Our target was a KaiC-like domain-containing protein from a Candidatus Woesearchaeota archaeon, or possibly one domain of it.

The target sequence: MEEHLRKKIEEVPKKGVILFICSPDRYNETRNFILKIWTETFSKRGIYLSLNRPYENLIQNFSQSKIDHSQLFFLDNVSRSESDVDNCYFLGSDLKKLHLSLCSSVKEKSPDFMLMDSLNDLFLEDENRAKKLLEEYIKKAKVNEINGLILLIKEPIIDEIIDVHKQDIDNVVEVY

The starting design, a minibinder of 63 residues: NKMEELEELFKELLDQVPDPKEKEEFMKHFQKFMNGGDPNDRDYDDLFDVLEDLLEEYEEERR

A model of the two together, with the target as the first chain:
Amino acid sequence: MEEHLRKKIEEVPKKGVILFICSPDRYNETRNFILKIWTETFSKRGIYLSLNRPYENLIQNFSQSKIDHSQLFFLDNVSRSESDVDNCYFLGSDLKKLHLSLCSSVKEKSPDFMLMDSLNDLFLEDENRAKKLLEEYIKKAKVNEINGLILLIKEPIIDEIIDVHKQDIDNVVEVY
Amino acid sequence: NKMEELEELFKELLDQVPDPKEKEEFMKHFQKFMNGGDPNDRDYDDLFDVLEDLLEEYEEERR
């Protein structure tokens, strides 16, 4: 079962916009395989846009899971009142700051890929702003020829929103 | 000149931002963008789009 998931993710082209939809119980495993495969197996550098977990929580989890996060730069849209550090910009849950920071980070870091993890809570909180962020993320990935990865947990409200962007998403990977 | 247009648009954005702390954070990120080397056409287009969207958001919040 674990080997099937790893192979499924490993076979995905390392270009274009890729949507990963997972069940809640497969979310952590899916995220970890994505990162291991992109950073370790294919030696890619990335920007990790976290919409649901603080930077310190992610680093702890990655260390425990033996994921080498040295190839990642983090945009933390969860933590409040934090000062930037070498590997992370803290956005203070400010979507205006997030849009500007993503623009500057793509230019500054020249990443091979980006991972947006995850829009679920933002869609529930502010659907219009979540749609706008998704649109800008996809556009930025395509314009800059960056492998744009999107990780979502399967929920009924997400299906409708994904249909809007169906033409712009090059691959969909379902993990249930 | 695209740089002059970008700087004017950014100044226009800062005029719409009432909170001094928020202004300082926007200036910091704009500086990071400029310090990352000379912008190409793609870089300019990306930042213009972001700044215009932000201006629209502030105008909507005033209503």
């Amino acid at each position: 079962m674990e080997e099937h998931l790893r192979k499924k993710i490993e076979e995905v082209p390392k270009k274009g916009v890729i949507l990963f939809i997972c069940s809640p119980d497969r979310y952590n495993e899916t995220r970890n395989f994505i990162l291991k495969i992109w950073t370790e197996t294919f030696s890619k550098r990335g920007i990790y846009l976290s919409l649901n977990r603080p930077y310190e929580n992610l680093i702890q989890n990655f260390s425990q899971s033996k994921i080498d996060h040295s190839q990642l730069f983090f945009l933390d849209n969860v933590s409040r009142s934090e000062s930037d550090v070498d590997n992370c910009y803290f956005l203070g849950s400010d979507l205006k700051k997030l849009h500007l920071s993503l623009c500057s980070s793509v230019k500054e870091k020249s990443p091979d890929f980006m991972l947006m993890d995850s829009l679920n809570d933002l869609f529930l909180e502010d659907e219009n702003r979540a749609k706008k962020l998704l649109e800008e993320y996809i556009k930025k990935a395509k314009v800059n020829e960056i492998n744009g990865l999107i990780l979502l947990i399967k929920e009924p409200i997400i299906d409708e929103i994904i249909d809007v962007h169906k033409q712009d998403i090059d691959n969909v990977v379902e993990v249930y | 000149n695209k740089m002059e247009e970008l700087e004017e648009l950014f100044k226009e954005l800062l005029d719409q931002v009432p909170d001094p702390k928020e202004k300082e954070e926007f200036m910091k990120h704009f500086q990071k963008f400029m310090n990352g080397g000379d912008p190409n056409d793609r870089d300019y287009d990306d930042l213009f789009d972001v700044l215009e969207d932000l201006l629209e958001e502030y105008e909507e919040e005033r209503r």

The site was mostly helical. One stretch of the target ran from Lys96 to Glu108 and included His99, Leu100, Cys103 and Lys107. Another presented the charges of Arg129, Lys132, Glu136, Lys139 and Lys140. The binder met them with its second and third helices and the loop between.

Every structure and every effect on binding here was computed, not measured. Each candidate carried substitutions in the binder and was compared with the best design so far, which I will call the reference.

## Candidate 1: position 39

We began with tyrosine in place of Pro39, a loop residue resting on the target's Lys107. This was expected to weaken binding. The variant could not be placed reliably on the target, so there were no new contacts to read. Perhaps proline's rigidity helped shape the loop.

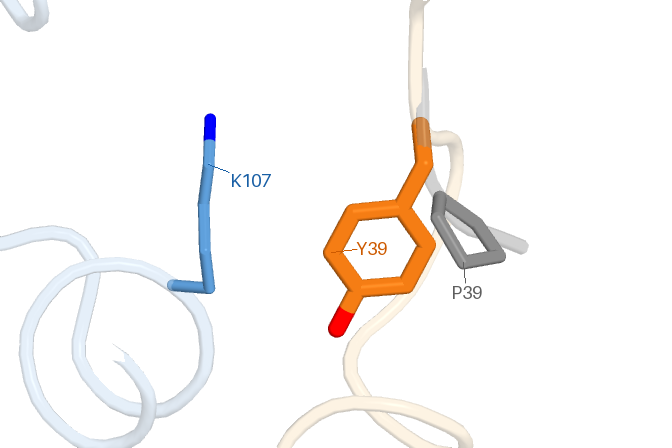
Tyrosine in place of Pro39 near the target's Lys107, with the old side chain gray, the new one orange and target residues blue. The close-ups each come from a single predicted structure, whose polar contacts are dashed; the text follows the consensus of the predictions, so the two can differ.

## Candidate 2: position 32

Next came threonine in place of Lys32, which formed a salt bridge with the target's Asp84 and leaned on Tyr89. Predicted binding stayed about level. Threonine touched the target's Ser104 and Glu108 instead, while the binder's Pro39 left Lys107. Gains and losses may have cancelled, and the starting design remained the reference.

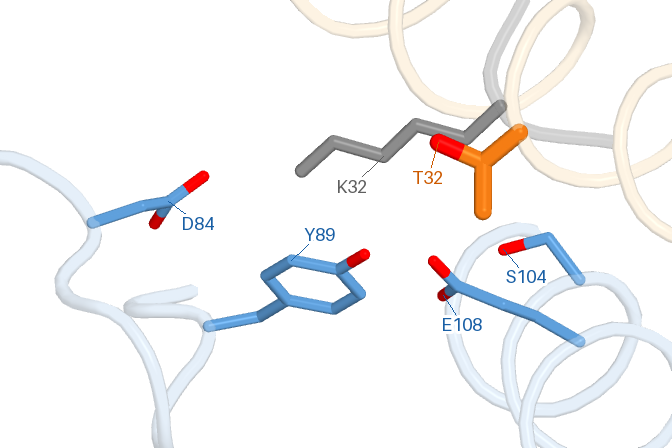
Threonine in place of Lys32, with the target's Asp84, Tyr89, Ser104 and Glu108.

## Candidate 3: position 22

Now consider aspartate in place of Glu22, a second-helix residue close to another negative charge, the target's Asp94. This variant was predicted to be a stronger binder, and it became the reference. The like charges remained close, though the shorter side chain may have eased their repulsion. Elsewhere, the binder's His29 traded contact with the target's Lys97 for a hydrogen bond to Ser104, and the binder's Val50 reached the target's Cys103.

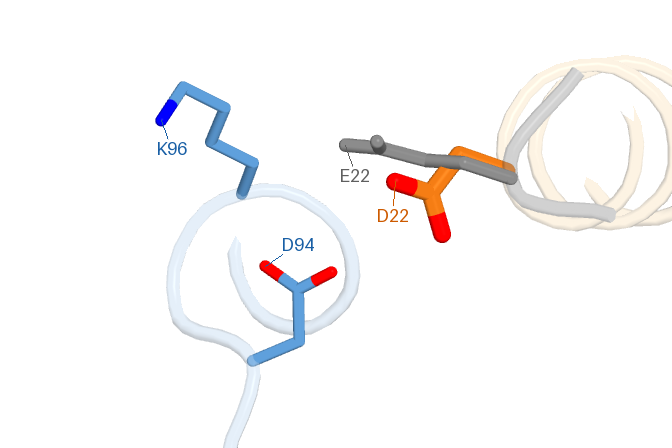
Aspartate in place of Glu22, with the target's Asp94 and Lys96.

## Candidate 4: positions 25 and 57

This candidate had isoleucine in place of Glu25, which lay against the target's Lys97, and valine in place of Glu57, which paired with its Lys132. Together they were expected to weaken binding. Isoleucine kept the Lys97 contact, while valine met Lys96 and gave up the salt bridge. Removing two acids beside lysines plausibly hurt, but neither substitution was tested alone.

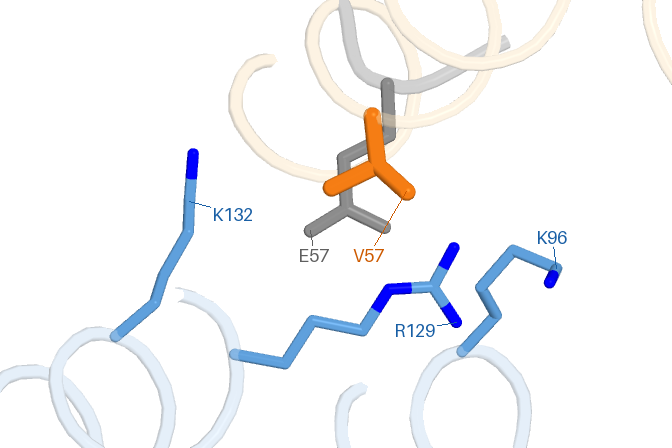
Valine in place of Glu57, with the target's Lys96, Arg129 and Lys132.

## Candidate 5: positions 25 and 46

Here we had tyrosine in place of Glu25, beside the target's Lys97, and threonine in place of Asp46, which touched its Cys103 and bridged to Lys140. Modelled binding dropped. The binder shifted, with tyrosine hydrogen bonding to the target's Ser101 and Lys97 backbone, and threonine lying against His99 and Cys103. The lost Lys140 bridge may have mattered, though the second substitution and the shift obscured the cause.

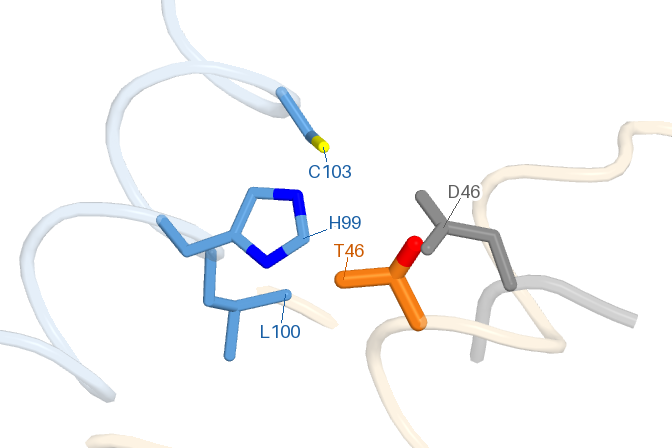
Threonine in place of Asp46, with the old binder laid onto the new pose beside the target's His99, Leu100 and Cys103.

## Candidate 6: position 50

Then came serine in place of Val50, which nestled against the target's His99, Leu100 and Cys103. This variant was predicted to be a far weaker binder than the reference, and no trustworthy arrangement of the complex emerged. A small polar side chain probably could not replace valine's hydrophobic packing on this patch.

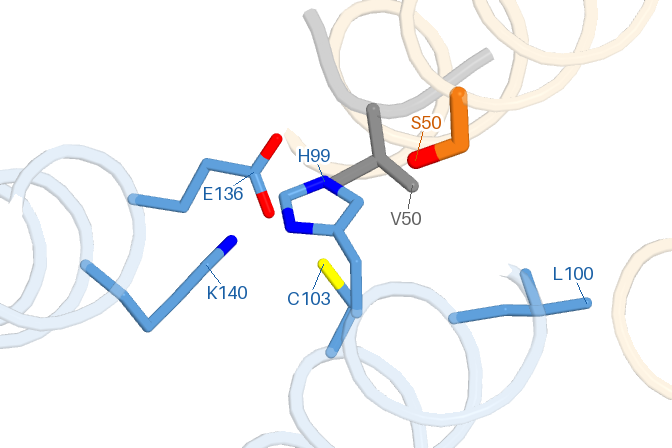
Serine in place of Val50, with the target's His99, Leu100, Cys103, Glu136 and Lys140.

## Candidate 7: position 53

One helical turn along, we had glutamate in place of Asp53, which sat near the like charge of the target's Glu136. This was expected to leave binding about as it was, so it was not kept. Glutamate formed a salt bridge with the target's Lys132, but the binder's Glu57 lost its own. Apparently one bridge simply replaced another.

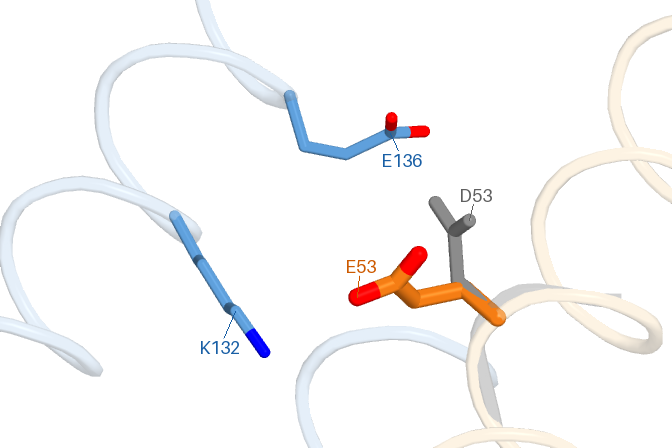
Glutamate in place of Asp53, with the target's Lys132 and Glu136.

## Candidate 8: position 53

What about leucine in place of Asp53, that same acid near the target's Glu136? Predicted binding rose sharply, and this became the reference. Leucine settled against the target's His99 and Glu136. It likely both removed a repulsion and added nonpolar contact, outweighing the salt bridges lost by the binder's Lys32 and Glu57. Glutamate, by contrast, had kept the negative charge.

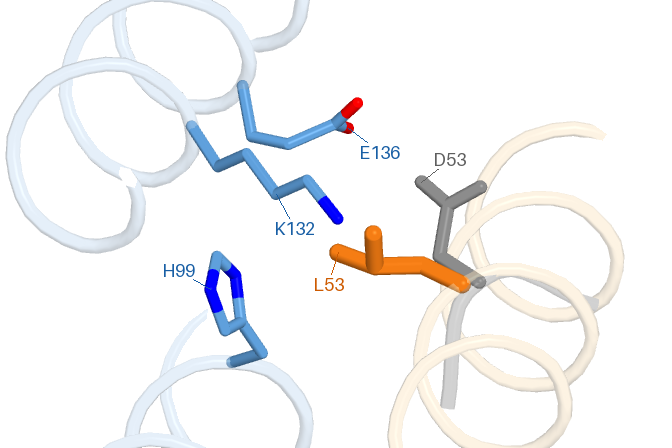
Leucine in place of Asp53, with the target's His99, Lys132 and Glu136.

## Candidate 9: position 38

Back in the loop, we had glycine in place of Asp38, which only grazed the target's Lys107. The variant was computed to be a far weaker binder than the reference. Glycine made a backbone hydrogen bond to Lys107, but the binder's Phe33 and Gly37 lost theirs, and Pro39 lost contact too. Added flexibility may have unsettled the loop, despite new salt bridges elsewhere.

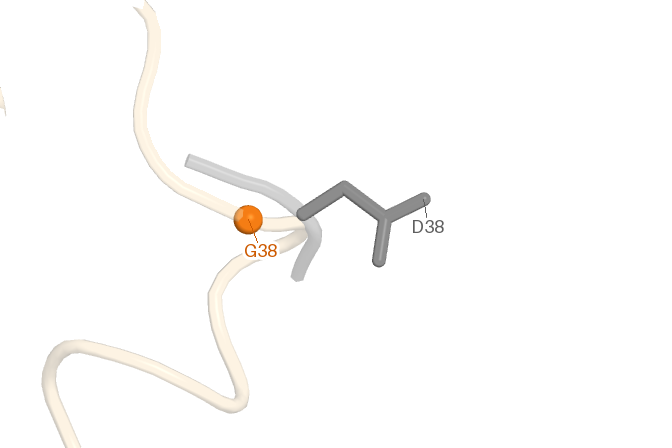
Glycine in place of Asp38, with no target residue near enough to be drawn.

## Candidate 10: position 57

Next was aspartate in place of Glu57, which by now only brushed the target's Lys96 and Lys132. This was expected to weaken binding. Yet aspartate gained a salt bridge with Lys132, so the contacts did not explain the result.

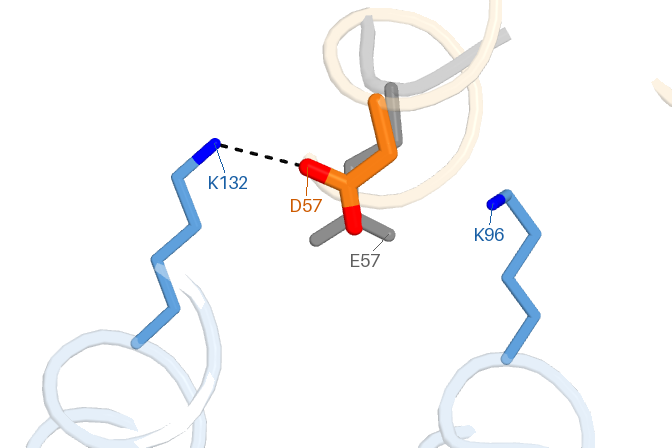
Aspartate in place of Glu57, with the target's Lys96 and Lys132.

## Candidate 11: position 57

Serine in place of Glu57 altered the same light contact with the target's Lys96 and Lys132. Predicted binding dropped. Serine hydrogen bonded to Lys96, while the binder's Leu53 came away from the target's Glu136. Every replacement tried here was shorter than glutamate, so reach may have mattered.

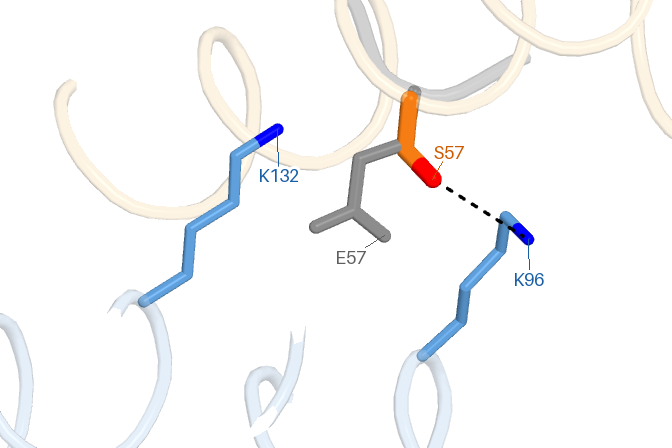
Serine in place of Glu57, with the target's Lys96 and Lys132.

## Candidate 12: positions 60 and 61

This candidate put lysine in place of both Glu60, which paired with the target's Lys132, and Glu61, which paired with its Lys96 and Arg129. It was predicted to bind far more weakly than the reference. Both lysines now faced those same positive residues. Turning attraction into repulsion was the likely cause, although the share of each substitution was unknown.

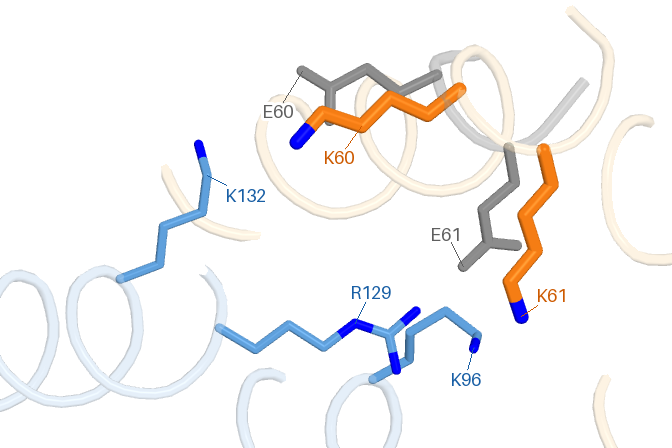
Lysines in place of Glu60 and Glu61, with the target's Lys96, Arg129 and Lys132.

## Candidate 13: position 36

At the end of the second helix came glutamate in place of Gly36, whose backbone hydrogen bonded to the target's Lys107. This was expected to weaken binding greatly. That bond disappeared, and glutamate pressed against the target's Glu108. Repulsion between the acids probably disturbed the hold on Lys107, which also lost its hydrogen bond with the binder's Phe33.

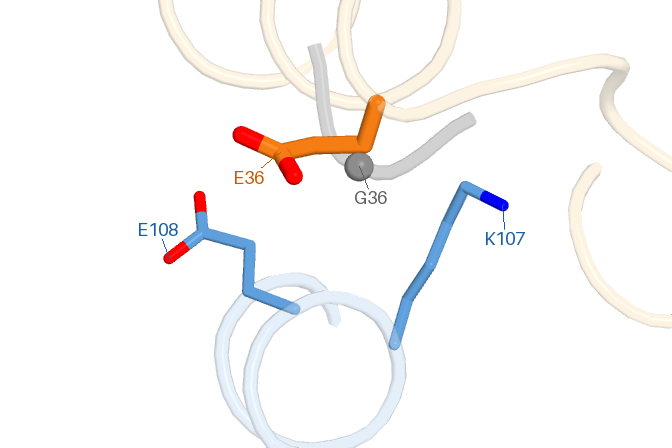
Glutamate in place of Gly36, with the target's Lys107 and Glu108.

## Candidate 14: positions 26 and 36

Then we had glutamine in place of Phe26, which covered the target's Lys96, Lys97 and Leu100, and aspartate in place of Gly36, the backbone partner of its Lys107. Computed binding fell steeply, and the binder's placement was too uncertain to interpret. Lost aromatic packing, another acid near the target's Glu108, or both could have been responsible.

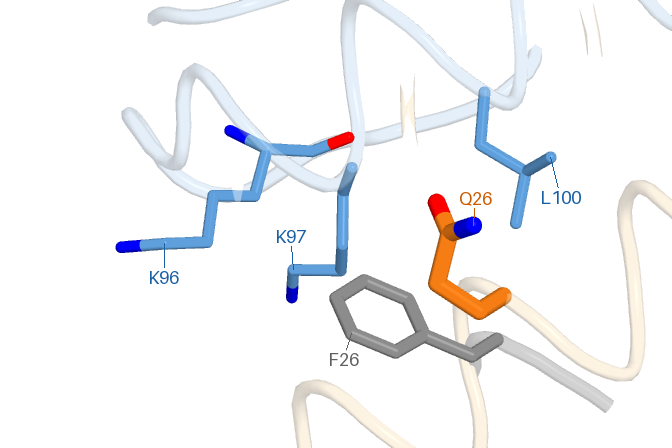
Glutamine in place of Phe26, with the variant laid onto the earlier design's pose beside the target's Lys96, Lys97 and Leu100.

## Candidate 15: positions 36 and 43

Now take alanine in place of Gly36 and glutamate in place of Asp43, where both old residues contacted the target's Lys107. This variant was predicted to be a stronger binder, and it became the reference. Alanine kept the backbone hydrogen bond and added packing against the target's Lys107 and Glu108, while glutamate formed a salt bridge with Lys107. A small, neutral helix former and a longer acid could each have helped, but neither was isolated.

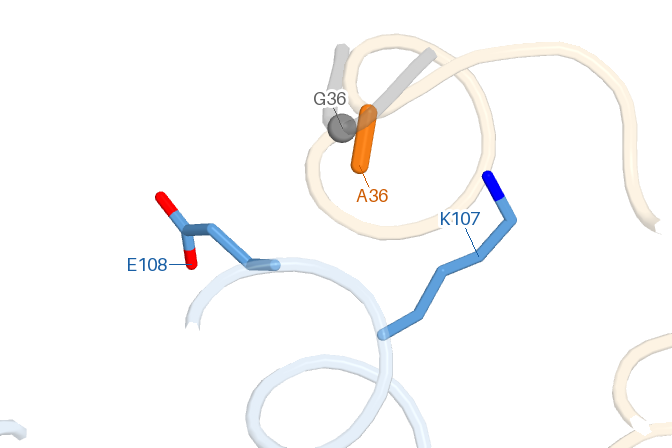
Alanine in place of Gly36, with the target's Lys107 and Glu108.

## Candidate 16: positions 33 and 39

Here we had serine in place of Phe33, which lay across the target's Cys103, Ser104 and Lys107, and glutamate in place of Pro39, which skimmed that lysine. The pair was expected to weaken binding greatly, and it yielded no dependable model of the complex. Losing a large nonpolar contact, loosening the loop, or both might explain this.

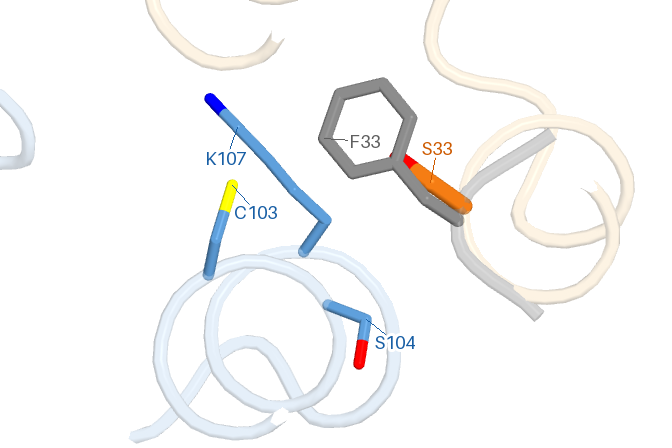
Serine in place of Phe33, with the target's Cys103, Ser104 and Lys107.

## What the predictions favored

The best design was candidate 15, which carried Asp22, Ala36, Glu43 and Leu53. It was predicted to bind far better than the start, with a confidently modelled interface.

Its sequence: NKMEELEELFKELLDQVPDPKDKEEFMKHFQKFMNAGDPNDREYDDLFDVLELLLEEYEEERR

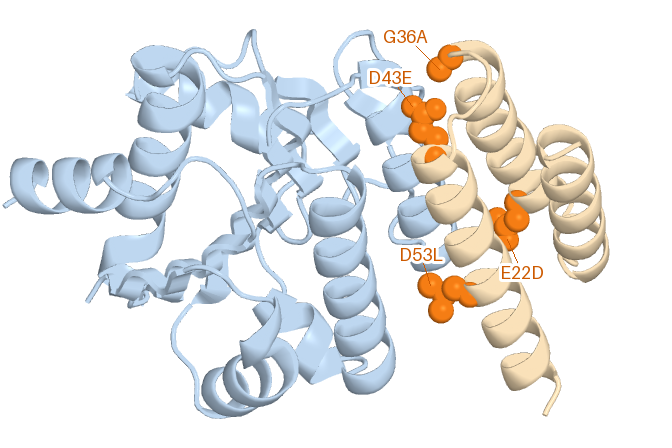
The whole final complex, with the target pale blue, the binder pale orange and side chains that differ from the start as orange spheres.

So what did this target want? The predictions favored a nonpolar center over its His99, Leu100 and Cys103. The clearest evidence came from the binder's Val50 and Leu53, while Phe26 and Phe33 were supported by their contacts and by paired substitutions only.

Around that center, they favored binder acids facing the target's positive charges: Glu43 at Lys107, Asp46 at Lys140, Glu60 at Lys132, and Glu61 at Lys96 and Arg129, each again changed only within a pair. They also preferred aspartate at binder position 22 and glutamate at 57. Near the target's Lys107, they favored a small neutral residue at binder position 36, with Asp38 and Pro39 retained in the loop.

What they disfavored was a polar residue in the nonpolar center, an acid beside the target's Glu108, lysines facing its positive cluster, and substitutions likely to loosen the binder's loop.